Binding this site means covering exposed aromatic and aliphatic side chains while accommodating the aspartates and glutamates around them, whose charges are costly to take out of water. The target is a MarR family transcriptional regulator from Cytophagia, and the binder is an antibody Fv. All structures here are predicted, and every effect on binding is computed from them, not measured.

Target sequence: MSDEEFDVMDELYFVQPFDYLIEELEMTASELKEVLRGLLKRGWIKCFYNMNDEVFEDQLDFENAFQDYYYLATKTGLLAHNGR

Starting binder: VH: QVQLVQSGAEVKKPGASVKVSCKASGYTRTNYYMNWVRQAPRQGLEWMGMIDPKNGGTRYAQKFKDRVTMTRDTSTSTVYMELSSLRSEDTAVYYCARLLGPFSKKEGDYWGQGTLVTVSS VL: DIVMTQTPLSLSVTPGQPASISCRSSESLDESDGNSLLYWYLHKPGQPPQLLIYLISNRYSGVPDRFSGSGSGTDFTLKISRVEAEDVGVYYCMQVGNMTITFGGGTKVEIK

In silico complex, binder last:
Amino acid sequence: MSDEEFDVMDELYFVQPFDYLIEELEMTASELKEVLRGLLKRGWIKCFYNMNDEVFEDQLDFENAFQDYYYLATKTGLLAHNGR
Amino acid sequence: QVQLVQSGAEVKKPGASVKVSCKASGYTRTNYYMNWVRQAPRQGLEWMGMIDPKNGGTRYAQKFKDRVTMTRDTSTSTVYMELSSLRSEDTAVYYCARLLGPFSKKEGDYWGQGTLVTVSS
Amino acid sequence: DIVMTQTPLSLSVTPGQPASISCRSSESLDESDGNSLLYWYLHKPGQPPQLLIYLISNRYSGVPDRFSGSGSGTDFTLKISRVEAEDVGVYYCMQVGNMTITFGGGTKVEIK
């Protein structure tokens, strides 16, 4: 897990919108998108439309909607994060 | 500095509703969940739910989900908690709070001054 | 929902003596979705709750070093190395997980 991936995972113990991550982590939107794409591909995060409604894989449009999503670490992602 | 200022004390009859406001000022960030926590006399703290003030999304504690509604007004940086079908057991001090986020050392833990709601027949 | 159980329900402490408060979760916080988001609060009558400890053991800004937190799994402890008059109030543990928040039942600390 890279330092940037670790820092993003640190913020996702609770469901957080993209704009929160931008403000907290001092990344550009392009940098954060790249990190989130990698975490999502590994199954370490999942996406939500809002605090309550998960975006399931058949509805997921990460490339176009990533700024509108909320993110939450998966159990697998948190185990990898804590293992470093 | 972040300040959370709540509306004043309320006296209600059983069966009524109450709507408590929480106005935030001094924000340095745009996205923080606002939580509502209450304490009845001689009881512990009880989390009621949270709202995302930017988009109005909510998540309620199971105990309150049928009676609580949280809303916001982005133009005034104010969130609201409305509790309906009041009972004497709802007599409590109600707090809004912006809780310290996971692992973020840049955030503070901020609470409103509390709002006493008294439900009496 | 995770249930948080605090013991004791109350403590009566001679000033200058230590105090220890226990918080137990109904599920292991190590086995849930990640690190234990375990917090300790002090609530004094007429004031909002005050954060003391976040993430098990980190003291919040302005909290004296006589407060310390520890624990893992299901068992967590807040210690006050030397209780002072200003420390009286009700102490709560709080857990954040699965997008919900749960408080313990509280421990009242009084001076003898």

H: and L: mark the binder's heavy and light chains, each numbered sequentially, and unprefixed residues belong to the target. Each trial is compared with the parent sequence, the best design up to that point.

Trial 1 makes the replacement H:G101Y in CDR-H3, where the glycine has no steady target contact. It is predicted to be harmless, with no real gain, and is not kept. The tyrosine lies against Glu11 and Phe14 and hydrogen-bonds to the backbone of Glu11 and Tyr13. H:Lys106 loses its hydrogen bond to the Glu24 backbone, which may offset these additions.

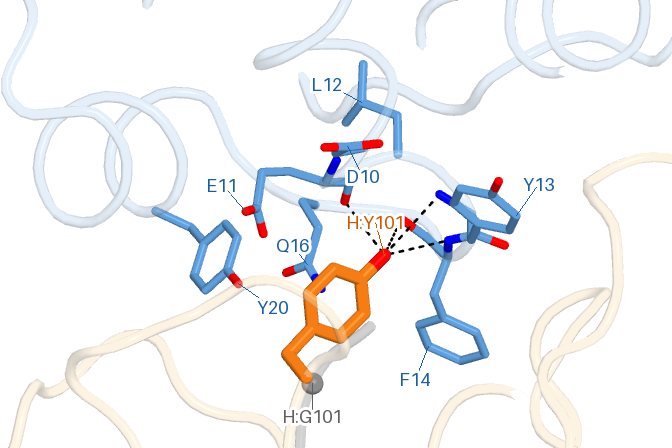
H:G101Y near Glu11, Tyr13 and Phe14, with the old side chain gray, the new one orange and target residues blue. Each close-up shows one of several predicted models, with close polar atoms joined by dashes; the text goes by what most predictions agree on, which may be fewer bonds.

Trial 2 tests H:E107S, replacing a CDR-H3 glutamate that sits close to the like charge of Glu24. The change is predicted to be helpful and enters the parent sequence. Serine hydrogen-bonds to Glu24, and turning a repulsion into an attraction probably outweighs the loss of the bond from H:Lys106 to the Glu24 backbone.

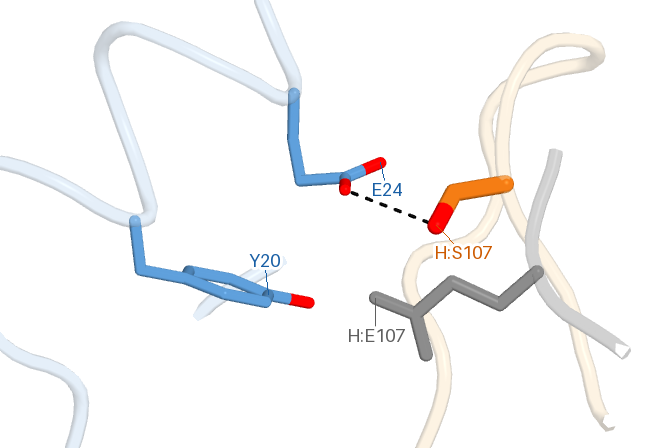
H:E107S beside Tyr20 and Glu24.

Trial 3 applies H:G101Y to this new parent sequence, in which the glycine still lacks a steady partner. Now it is predicted to be very helpful, and it is kept. The ring rests against Phe14, Gln16 and Tyr20, while H:Pro102 gains contact with Tyr13 and H:Lys105 forms a salt bridge to Asp7 and a backbone hydrogen bond to Glu11. H:Tyr33 and H:Met50 lose Phe14. Only H:Ser107 distinguishes this design from trial 1, so relieving the repulsion may let the loop seat the tyrosine better.

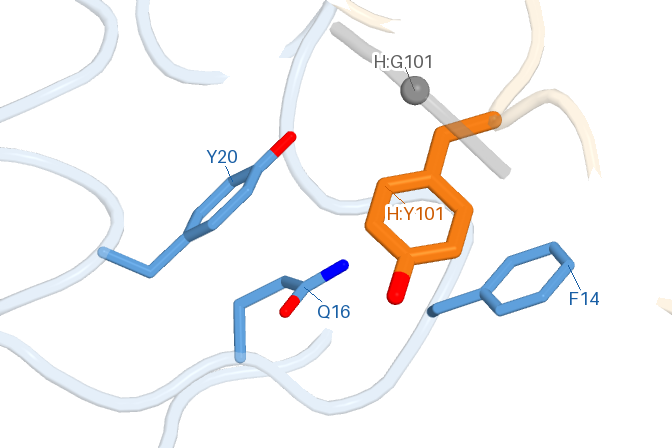
H:G101Y among Phe14, Gln16 and Tyr20.

Trial 4 combines H:K54L and H:K106N. In CDR-H2, H:Lys54 touches Pro17 and forms a salt bridge with Asp19. In CDR-H3, H:Lys106 pairs with Glu26 and hydrogen-bonds with Glu23 and Glu24. The combination is predicted to be very harmful and is dropped. Leucine only grazes Asp19, and asparagine bonds to Glu24 alone. The lost salt bridges are a likely cause, though this trial cannot separate the replacements.

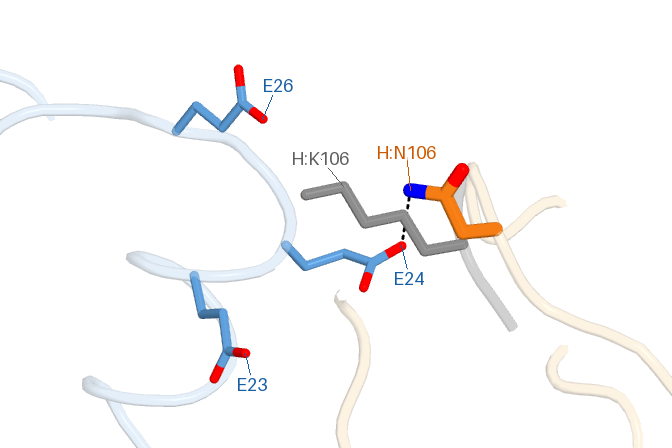
H:K106N with Glu23, Glu24 and Glu26.

In trial 5, H:R59L removes a CDR-H2 arginine that hydrogen-bonds to Asn52. The predicted effect is harmful, so arginine stays. Leucine lies against Met51, and H:Tyr101 trades its contacts with Phe14, Gln16 and Tyr20 for a bond to the Asp10 backbone. The new hydrophobic contact apparently does not repay the missing Asn52 bond and the rearrangement.

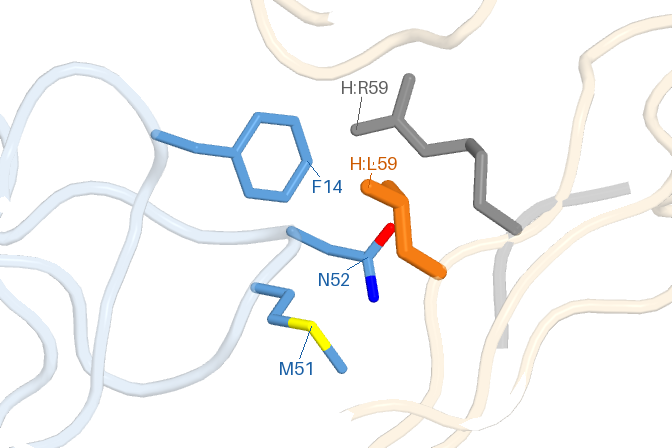
H:R59L near Phe14, Met51 and Asn52.

Trial 6 uses H:K54Y to put a ring in place of the lysine that meets Pro17 and Asp19. This is predicted to be very harmful and is set aside. Tyrosine contacts Pro17, Asp19 and Tyr20, and the H:Thr58 backbone loses its bond to Asn52. Covering Asp19 while removing its countercharge is probably costly.

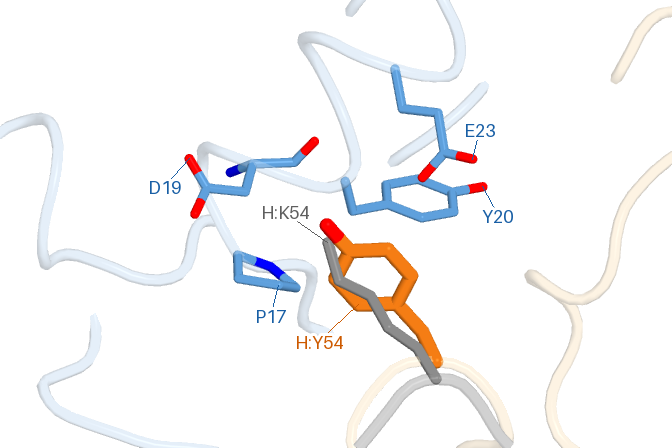
H:K54Y near Pro17, Asp19 and Tyr20, with the old binder overlaid on the new pose.

Trial 7, H:K54G, deletes the same side chain from beside Pro17 and Asp19. It is predicted to be harmful, and lysine remains. Glycine makes no steady contact. Every replacement tried here loses the salt bridge, and glycine's smaller penalty suggests that uncharged bulk adds a further cost.

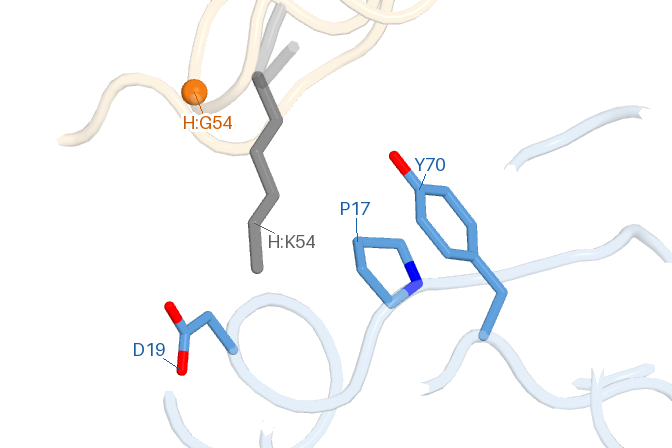
H:K54G with Pro17, Asp19 and Tyr70.

Trial 8 makes H:P102G at a CDR-H3 proline that leans on Tyr13. Predicted to be helpful, the replacement is carried forward. Glycine only brushes Asp10 and Tyr13, but H:Tyr33 and H:Met50 regain Phe14 and H:Asp52 reaches Met51. H:Tyr101 leaves Gln16 and Tyr20, and H:Ser104 loses its bond to Tyr20. A more flexible loop may let the neighbouring CDRs settle onto the hydrophobic patch.

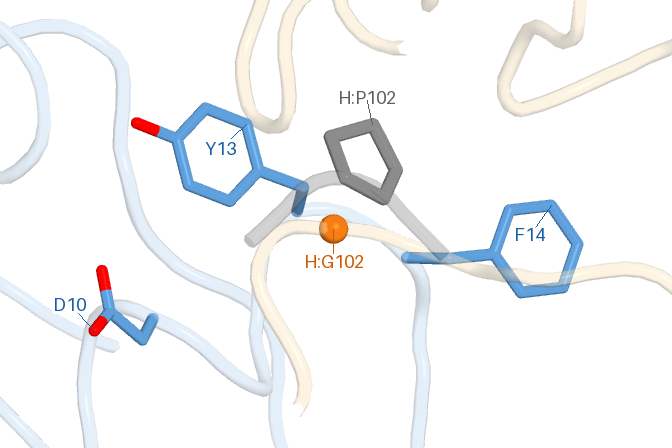
H:P102G beside Asp10, Tyr13 and Phe14.

Trial 9 pairs H:S104H with H:K106Y in CDR-H3. The serine hydrogen-bonds to Glu11 and Glu24, and the lysine runs along Glu24 and pairs with Glu26. Together the replacements are predicted to be harmful, and neither is kept. Histidine scarcely reaches the serine's partners, while tyrosine touches Glu24 and Glu26 with a hydrogen bond in place of the salt bridge. H:Lys105 also loses Asp7. Poorer pairing with these acids is a plausible cause, with each replacement's share unknown.

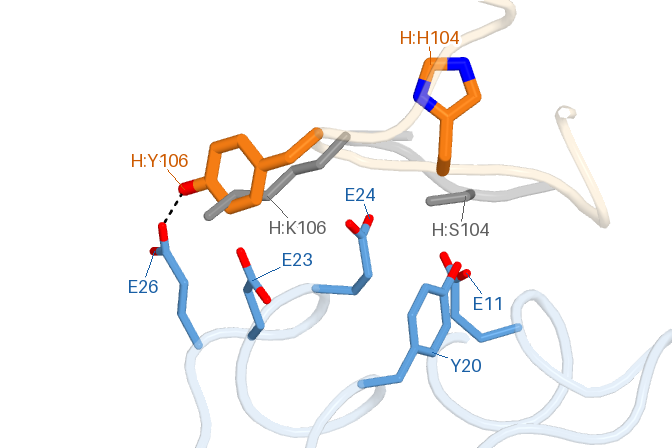
H:S104H and H:K106Y near Glu11, Glu24 and Glu26.

Trial 10 tests H:Y33G in CDR-H1, where the tyrosine contacts Phe14 and Met51 and hydrogen-bonds to the Val15 backbone. The prediction is very harmful, leaving the parent sequence unchanged. Glycine holds none of these contacts, and H:Asn31 loses Asp19 and Tyr20. The tyrosine seems to anchor this loop by combining hydrophobic contact with a directional bond.

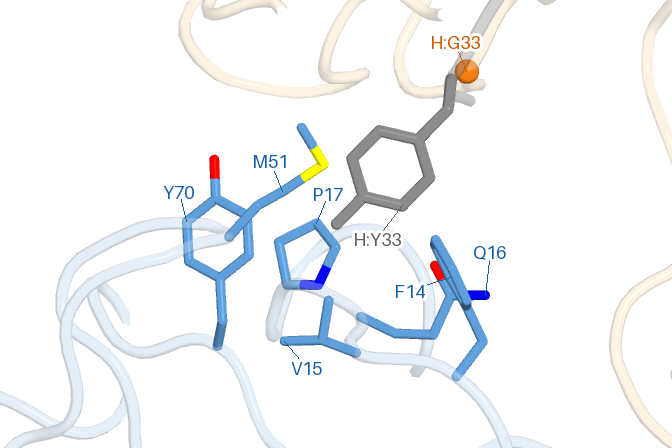
H:Y33G facing Phe14, Val15 and Met51.

Trial 11 changes the same tyrosine through H:Y33H and adds H:S107N, at a serine that bonds to Glu24 through both backbone and side chain. The pair is predicted to be very harmful and is discarded. Histidine retains the tyrosine's partners, whereas asparagine keeps only the backbone bond. H:Tyr32 loses Glu24 and H:Arg59 loses Met51. The smaller, more polar ring, the missing serine hydroxyl, or both could be responsible.

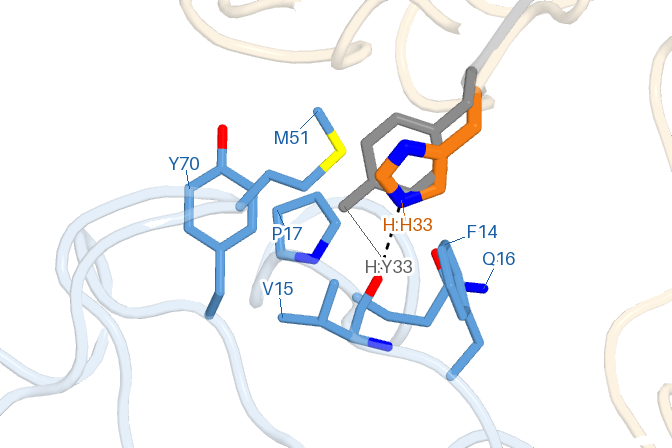
H:Y33H facing Phe14, Val15 and Met51.

Trial 12 joins H:R29M in CDR-H1 with L:E31I in CDR-L1. The arginine has no steady contact in this parent sequence, and the glutamate forms a salt bridge with Lys75. This pair is predicted to be helpful, and both replacements are kept. Methionine has no steady partner either, and isoleucine just skims Lys75. Elsewhere H:Tyr33 gains Tyr70 and H:Lys54 gains Pro17, while H:Asn31 loses Tyr20 and H:Lys105 loses Asp7. The contacts do not clearly explain the gain, and neither replacement can be credited alone.

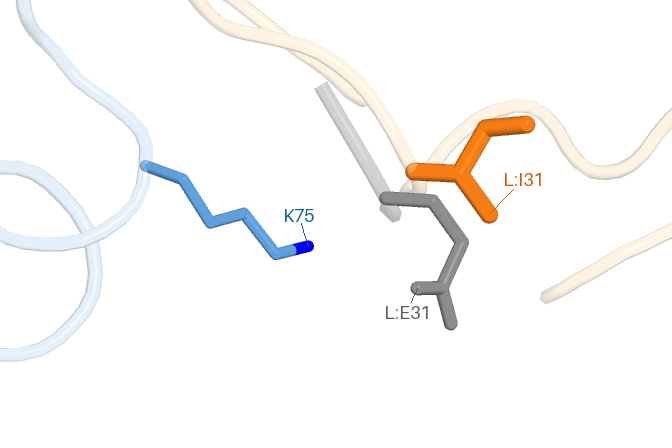
L:E31I beside Lys75.

Trial 13 makes H:K106N by itself, at the lysine that engages Glu23, Glu24 and Glu26. It is predicted to be harmless, and the parent sequence stands. Asparagine bonds only to the Glu24 backbone, so the Glu26 salt bridge appears dispensable. This points to H:K54L as the main cost in trial 4, although the parent sequences differ.

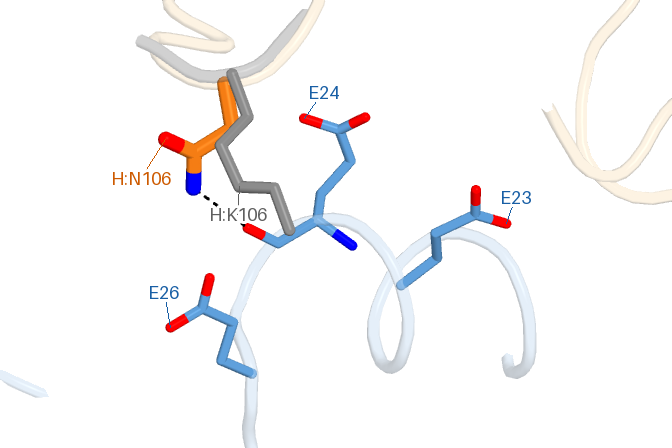
H:K106N alongside Glu23, Glu24 and Glu26.

In trial 14, H:N55Q lengthens a CDR-H2 amide that hydrogen-bonds to Tyr70. The predicted effect is neutral, and asparagine stays. Glutamine touches Asn50 and Tyr70 and bonds to the Tyr49 backbone, while H:Thr58 loses its bond to Asn52. The exchange seems roughly even.

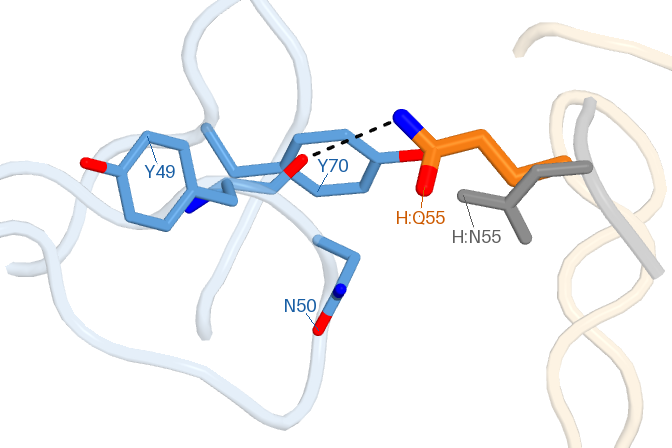
H:N55Q with Tyr49, Asn50 and Tyr70.

Trial 15 introduces L:G34V in CDR-L1, where glycine makes a backbone-to-backbone hydrogen bond with Ala73. Valine is predicted to be harmless but is not adopted. It has no steady target contact, which suggests that the bond contributes little.

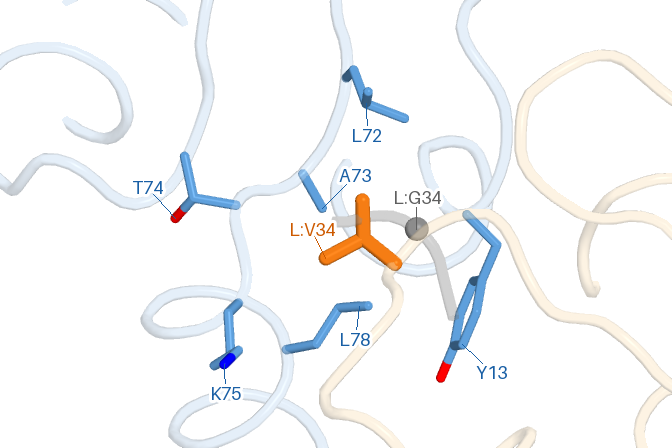
L:G34V near Ala73, Thr74 and Lys75.

Trial 16 combines H:F103R and L:G97R. The CDR-H3 phenylalanine lies against Asp10 and Tyr13 and shares a backbone hydrogen bond with Asp10, while the CDR-L3 glycine grazes Phe14. The pair is predicted to be neutral and is not retained. H:Arg103 preserves the phenylalanine's contacts, perhaps through its long aliphatic stem, and L:Arg97 finds no steady partner. Neither added charge forms a salt bridge.

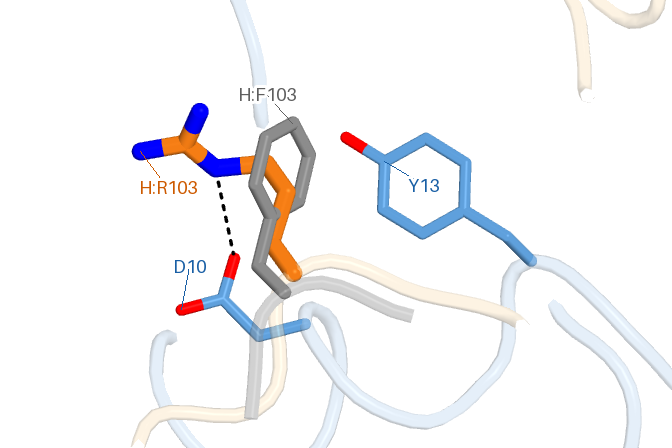
H:F103R against Asp10 and Tyr13.

The best design overall carries H:R29M, H:G101Y, H:P102G, H:S107 from the H:E107S replacement, and L:E31I. It is predicted to bind far better than the start, and its interface is modelled with confidence.

Final binder: VH: QVQLVQSGAEVKKPGASVKVSCKASGYTMTNYYMNWVRQAPRQGLEWMGMIDPKNGGTRYAQKFKDRVTMTRDTSTSTVYMELSSLRSEDTAVYYCARLLYGFSKKSGDYWGQGTLVTVSS VL: DIVMTQTPLSLSVTPGQPASISCRSSESLDISDGNSLLYWYLHKPGQPPQLLIYLISNRYSGVPDRFSGSGSGTDFTLKISRVEAEDVGVYYCMQVGNMTITFGGGTKVEIK

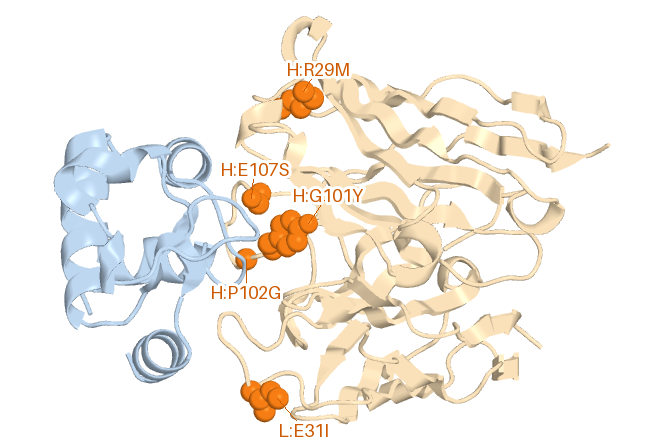
The whole final complex, with the target pale blue, the binder pale orange and side chains that differ from the start as orange spheres.

The predictions favor a binder that covers Tyr13, Phe14, Val15 and Met51 and gives the surrounding acids specific partners. H:Tyr33 supplies a large ring and a hydrogen bond to the target backbone. H:Tyr101 joins it on Phe14, helping once H:Ser107 is present, and glycine is preferred to proline at H:102. Around this patch, the models favor lysine at H:54 for Asp19, arginine at H:59 for Asn52, and a small hydrogen-bond donor at H:107 for Glu24. Serine may likewise suit H:104, though the evidence comes only from a paired replacement.

Positions H:55, H:103, H:106, L:34 and L:97 appear more tolerant. The predictions argue against placing an acid next to Glu24, leaving Asp19 without a countercharge or removing the ring at H:33, and they show no gain from adding positive charge that finds no salt bridge.